# Shaping a minibinder against a DUF3060 protein

An arginine stands out from an otherwise largely hydrophobic helical face on the DUF3060 domain-containing protein of *Pseudoleptotrichia goodfellowii*. That helix and a neighbouring patch of strands and loops form the site for a 66-residue minibinder. All structures and binding effects here come from prediction rather than measurement.

Target: MFPTVISILMHKIRKQKTAVKKAKSTKGKKIVINGASITKTVTLNGESLEITGASNHITVKGNVSSLTVNGADNTVTLDSVSSINVYGTSNKIYYKTAPSKSGKPSISVTGADSTVSKR

Starting binder: SLEIFKKAIKKFKSSKGFSPRQKEIAERYEREVDAFLSEPVTPEEETELIQYFISRALGRKIPLPQ

Predicted structure:
């Protein structure tokens, strides 16, 4: 009898969760949004933002240090951002500016059909 | 619950840029997730499941907290 992939992963995650809890005090300013089909506006002042899920529409006001998107069909609109990391498929990220001399953030896109565009 | 995870799997499966192998991985997870939809899973645990799934589908390890 073979356990399912998800049951194996849940067991592994729950074991790692105990270790992460002990190390949590070293983690800094990071805002996390987990969702499906939500629409939300948040205001950040130098924090990092992680969005995980599907079909979310997130508007971010203010200054974002690092954006990470994990999932599918998410749309994120930003003002100022230093770093953008996108994992998954069909995610659309828009930004206005960055604090660098070029006005462009560091951008990493992994997967398919995801885009990062300046507005 | 794993509703967000299930929705993410479905969107991955419909993606144009993925190979037949990547779609097969998504189909395997899709078959299994229904058995766990009522499992009491925290949002953090669901995020980690989505990240593990993306890593396996893309053939890359995504940085995750220890």

Each candidate makes substitutions in the binder and is compared with its parent, the best design so far.

## Pro43→Tyr + Glu45→Lys

In the binder's third helix, Pro43 grazes target Asn34, while Glu45 lies against target Met10 and Ile13 and forms a salt bridge with Arg14. Suppose both substitutions are introduced. What happens to binding?

Result: It probably weakens greatly. No reliable pose emerges. Lysine may repel the target arginine, though the tyrosine could also contribute.

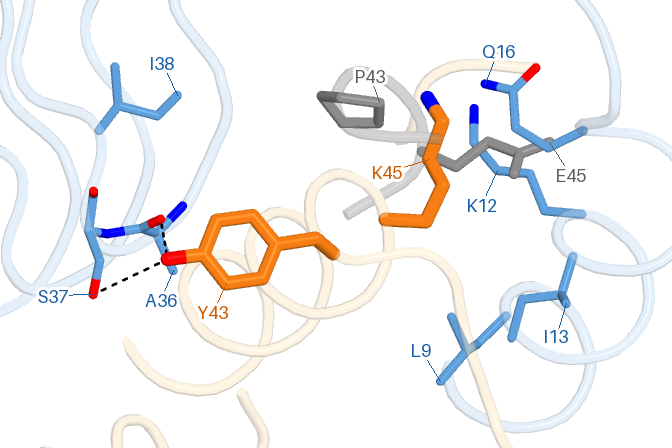
Glu45→Lys and Pro43→Tyr near target Ile13, Gln16 and Ala36, with old side chains gray, new ones orange and target residues blue. Each close-up shows one of several predicted models, with close polar atoms joined by dashes; the description keeps to bonds found in a majority of the models.

## Glu32→Lys + Glu45→Pro

Glu32, in the second helix, touches target Thr4 and hydrogen-bonds to the backbone of Val5 and Ile6. Glu45 pairs with target Arg14. Do these substitutions strengthen binding?

Result: No, predicted binding falls sharply, and the pose is uncertain. Lysine cannot accept those hydrogen bonds, and proline lacks a charge and may distort the helix.

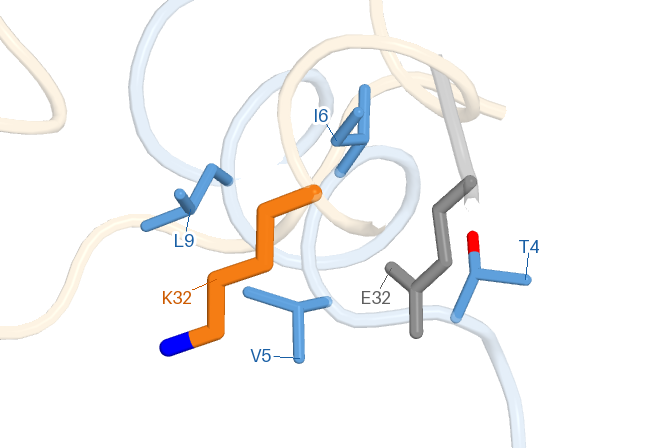
Glu32→Lys, laid onto the parent's pose, beside target Thr4, Val5 and Ile6.

## Thr47→Ala + Glu48→Leu

In the third helix, Thr47 hydrogen-bonds to target Asn34 and touches Thr52, while Glu48 meets target Ile13. Keep or toss?

Result: Keep; predicted binding improves greatly, and this becomes the parent. Ala47 nestles against target Asn34, Gly35 and Thr52, and Leu48 covers Ile13. Alanine plausibly fits the flat strand surface, and leucine suits a hydrophobic neighbour, but their contributions cannot be separated.

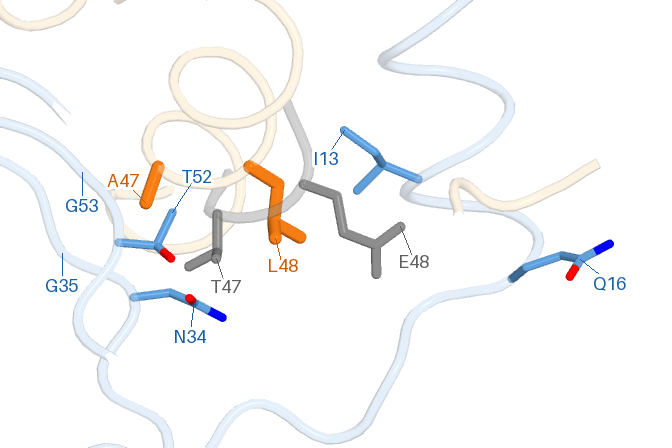
Thr47→Ala and Glu48→Leu with target Ile13, Asn34, Gly35 and Thr52.

## Glu46→Gln + Gln51→Ala

Glu46 rests on target Ala36. Gln51 hydrogen-bonds to target Glu50 and touches Thr52. What happens with both substituted?

Result: Binding likely weakens. Gln46 still meets target Ala36, but Ala51 hardly reaches Thr52 and loses the hydrogen bond, a possible cause.

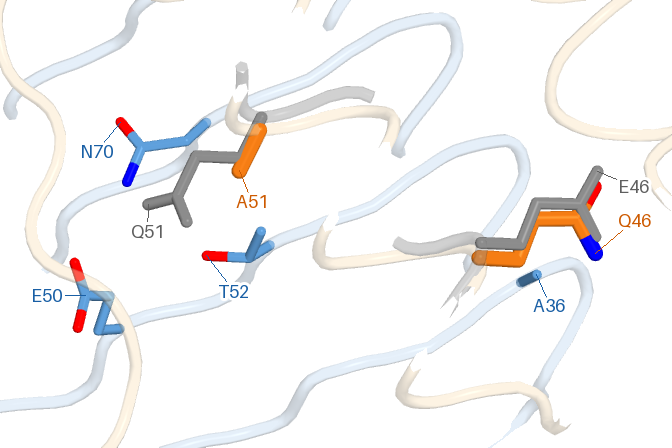
Gln51→Ala and Glu46→Gln near target Ala36, Glu50 and Thr52.

## Glu32→Met + Glu46→Gln

Glu32 bonds to the target backbone at Val5 and Ile6, and Glu46 touches target Ala36. Does this pair bind more strongly?

Result: No; predicted binding roughly matches the parent, which stays. Met32 contacts target Val5, while Gln46 has no lasting contact. Hydrophobic packing may offset the lost hydrogen bonds.

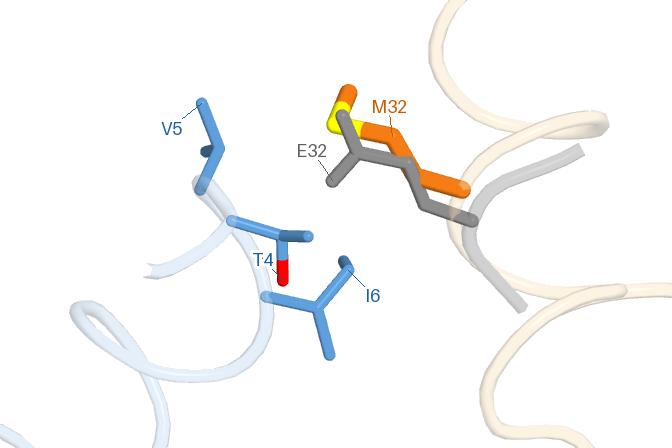
Glu32→Met beside target Thr4, Val5 and Ile6.

## Glu44→Gln + Glu45→Gly

Glu44 touches target Asn34, while Glu45 engages target Met10 and Arg14. Keep or toss?

Result: Toss; modelled binding is far worse. Gln44 retains its contact, but Gly45 only brushes target Ile13. Losing the salt bridge and loosening the helix are likely costs.

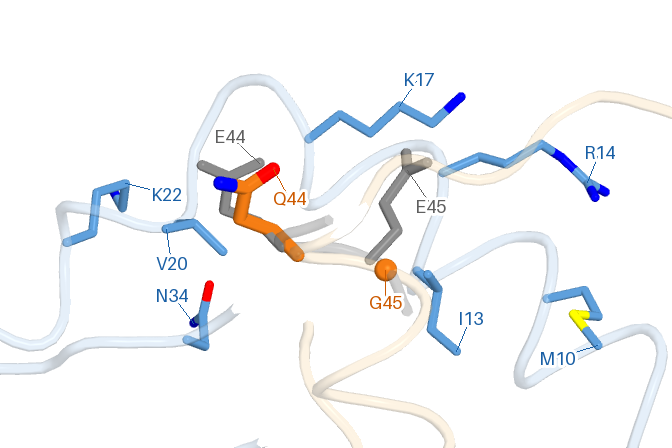
Glu45→Gly and Glu44→Gln with target Met10, Ile13, Arg14 and Asn34.

## Ile54→Val + Leu58→Val

Late in the third helix, Ile54 lies on target Gly71 and Gly88, and Leu58 on target Tyr87. Suppose both become valine. What follows?

Result: Binding probably weakens greatly. Val54 shifts to target Tyr87, and Val58 to Thr110 and Gly111. Shorter side chains may fill this surface poorly, and valine is a weaker helix former.

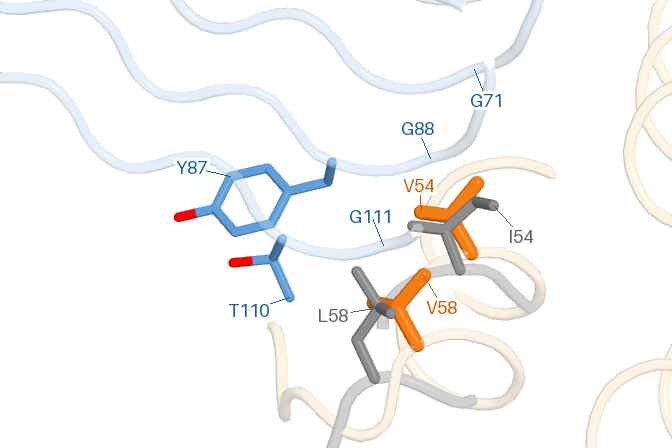
Leu58→Val and Ile54→Val near target Gly71, Tyr87, Gly88 and Thr110.

## Lys11→Leu + Leu64→Phe

Lys11, in the first helix, forms a salt bridge with target Asp73 and touches Thr89 and Ser90. Leu64, in the tail, grazes target Leu9. Does substituting them strengthen binding?

Result: Yes, stronger binding is predicted, and this becomes the parent. Leu11 touches target Asp73 without a salt bridge, and Phe64 has no persistent target contact. These contacts do not explain the gain.

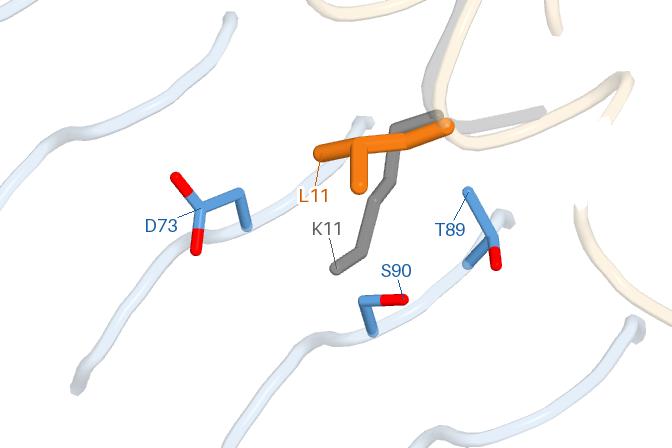
Lys11→Leu beside target Asp73, Thr89 and Ser90.

## Phe18→Tyr + Pro43→Asp

Phe18, in a loop, covers target Thr89, Gly111 and Ala112. Pro43 skims target Asn34 through Ala36. Keep or toss?

Result: Toss; predicted binding drops steeply. Tyr18 adds hydrogen bonds to target Thr89 and the backbone of Gly88 and Ala112, while Asp43 makes no stable contact. The new bonds may not repay the cost of burying a hydroxyl, or proline's rigidity may be missed.

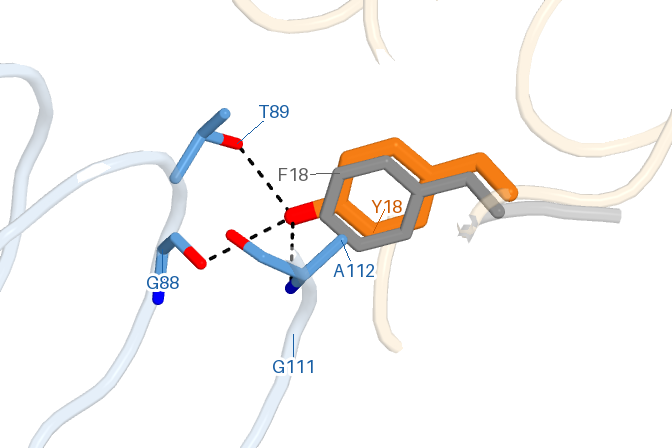
Phe18→Tyr among target Gly88, Thr89, Gly111 and Ala112.

## Ile4→Thr + Gln51→Lys

Ile4, in the first helix, sits on target Ala36, Ser37 and Ala54. Gln51 touches target Thr52. What happens with both substituted?

Result: Binding likely weakens, although Thr4 hydrogen-bonds to target Ser37 and Lys51 pairs with target Glu50. Such polar contacts may not compensate for reduced hydrophobic cover.

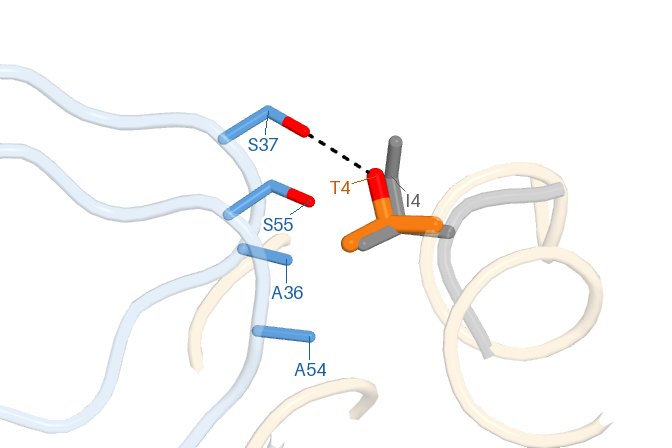
Ile4→Thr beside target Ala36, Ser37 and Ala54.

## Ala8→Val + Phe18→Tyr

Ala8, in the first helix, just reaches target Ala54 and Ala72, while Phe18 covers the target's Thr89 and Ala112. Does binding strengthen?

Result: No, it is predicted to weaken. Val8 meets target Gly53, and the binder's Ile4 shifts, suggesting crowding. Tyr18 again forms its hydrogen bonds, again in a poorer candidate.

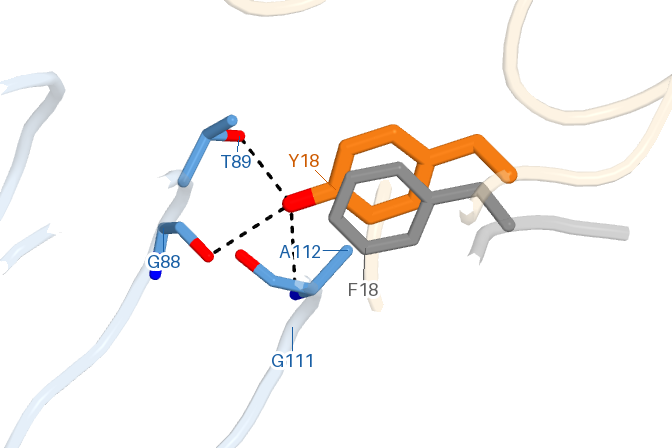
Phe18→Tyr with target Gly88, Thr89, Gly111 and Ala112.

## Ala47→Ser + Ile50→Thr

Ala47 faces target Asn34, Gly35 and Thr52, and Ile50 lies on target Gly53 and Ala54. Keep or toss?

Result: Toss; predicted binding is far poorer, with no dependable pose. Both substitutions bring hydroxyls to a close-fitting surface, where shedding water may be costly.

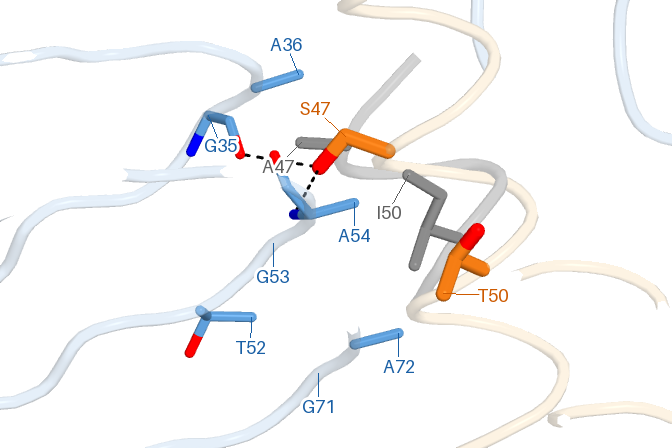
Ala47→Ser and Ile50→Thr near target Gly35, Thr52, Gly53 and Ala54.

## Pro43→Leu + Leu49→Ala

Pro43 lightly contacts the target around Gly35, while Leu49 sits among target Leu9, Met10 and Ile13. Suppose both change. What follows?

Result: Binding probably weakens greatly, and the pose is unresolved. Alanine would likely leave a hydrophobic gap, though losing proline may matter too.

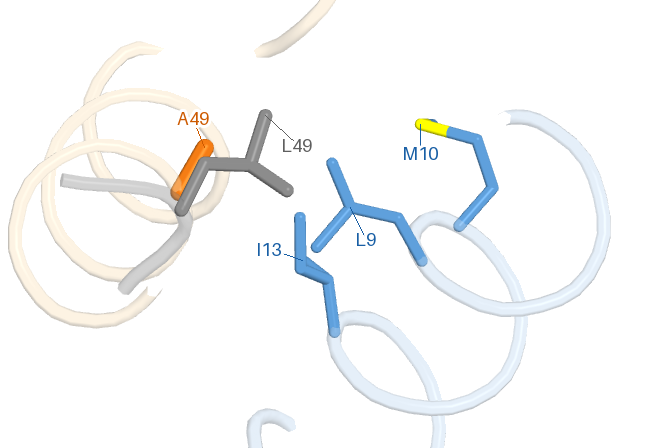
Leu49→Ala facing target Leu9, Met10 and Ile13.

## Gln51→Lys + Arg60→Ile

Gln51 touches target Thr52. Arg60, in the tail, hydrogen-bonds to target Asn70 and leans on Tyr87. Does this pair strengthen binding?

Result: No, modelled binding weakens. Lys51 again pairs with target Glu50, while Ile60 contacts target Tyr87 and Thr110. The new salt bridge may not offset arginine's lost hydrogen bond.

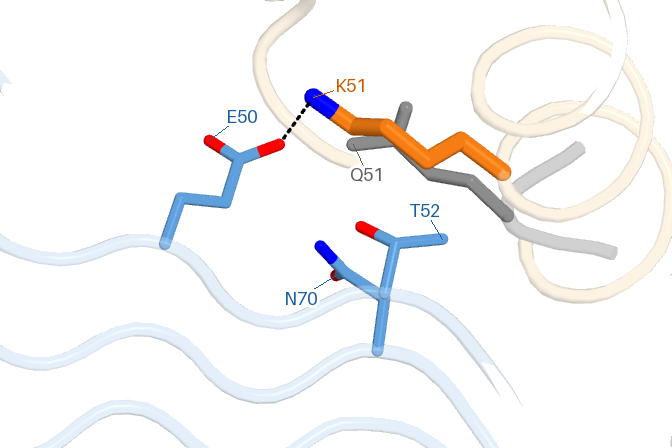
Gln51→Lys beside target Glu50, Thr52 and Asn70.

## Leu2→Lys + Glu32→Ala

Leu2, near the binder's N-terminus, grazes target Ile6, and Glu32 bonds to the target backbone at Val5 and Ile6. Keep or toss?

Result: Toss; expected binding is far worse. Lys2 finds no lasting partner, and Ala32 touches target Met1 and Ile6 without hydrogen bonds. Unlike methionine, alanine may be too small to compensate.

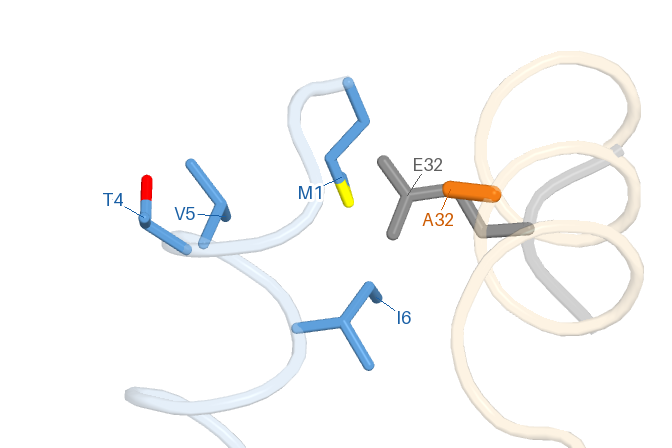
Glu32→Ala near target Met1, Thr4, Val5 and Ile6.

## Ala47→Gln + Gln51→Leu

Ala47 fits against target Asn34, Gly35 and Thr52, with Gln51 also on Thr52. What happens with both substituted?

Result: Binding likely weakens. Gln47 bonds to the backbone of target Asn34, and Leu51 touches Asn34 and Thr52. The binder's Glu44 and Glu46 lose their contacts, suggesting that added bulk displaces the helix.

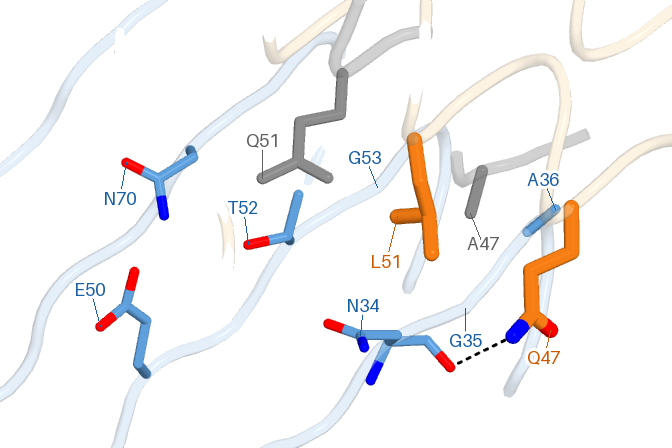
Ala47→Gln and Gln51→Leu with target Asn34, Gly35 and Thr52.

## Glu32→Gln + Phe36→Leu

In the second helix, Glu32 bonds to the backbone of target Val5 and Ile6, while Phe36 touches target Thr4. Does binding strengthen?

Result: No; predicted binding is about equal, and the parent stays. Gln32 preserves the backbone bonds and Leu36 meets target Ile6, suggesting that neither the charge nor the ring is essential.

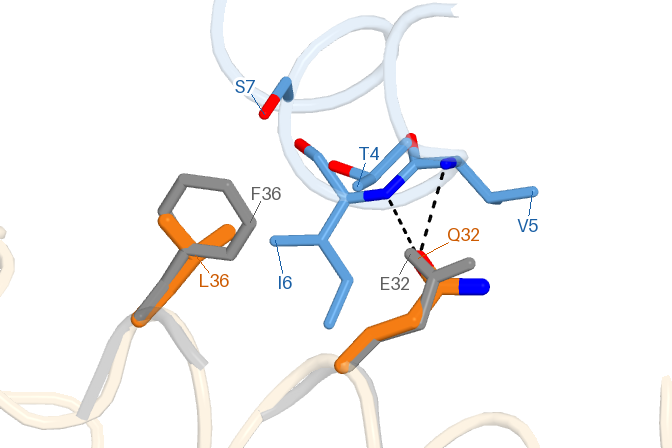
Glu32→Gln and Phe36→Leu beside target Thr4, Val5 and Ile6.

## The final design

The best design carries Thr47→Ala + Glu48→Leu + Lys11→Leu + Leu64→Phe. It is predicted to bind far better than the starting binder, with a confidently modelled interface.

Final binder: SLEIFKKAIKLFKSSKGFSPRQKEIAERYEREVDAFLSEPVTPEEEALLIQYFISRALGRKIPFPQ

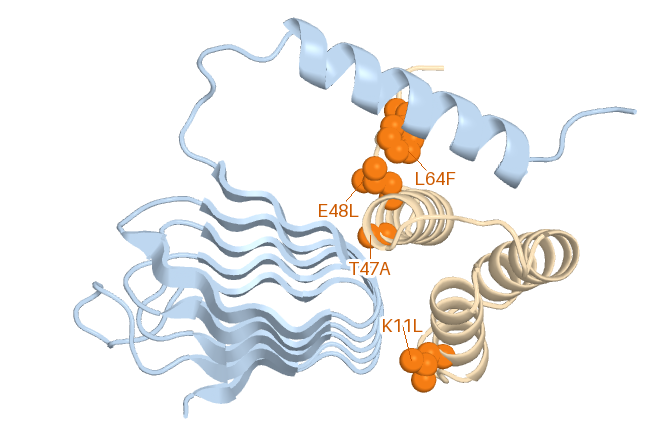
The final complex, with the target pale blue, the binder pale orange and side chains that differ from the start as orange spheres.

## What does this target want?

Because substitutions come in pairs, preferences at single positions are inferences. Against the target helix, the predictions favor Glu45 opposite Arg14, and leucines at binder positions 48 and 49 over the hydrophobic face around Ile13. Binder position 32 suits glutamate or glutamine bonding to the target backbone, with methionine also tolerated.

Across the target's strands and loops, they favor a small, nonpolar Ala47 and substantial hydrophobic side chains at binder Ile4, Phe18, Ile50, Ile54 and Leu58. Leu11 and Phe64 are favored together, for unclear reasons, and Pro43, Gln51 and Arg60 are best retained.

The predictions disfavor removing the acid at binder position 45, shrinking the hydrophobic anchors, enlarging position 47, and adding hydroxyls to closely packed positions. An extra hydrogen bond or salt bridge is no assurance of better predicted binding.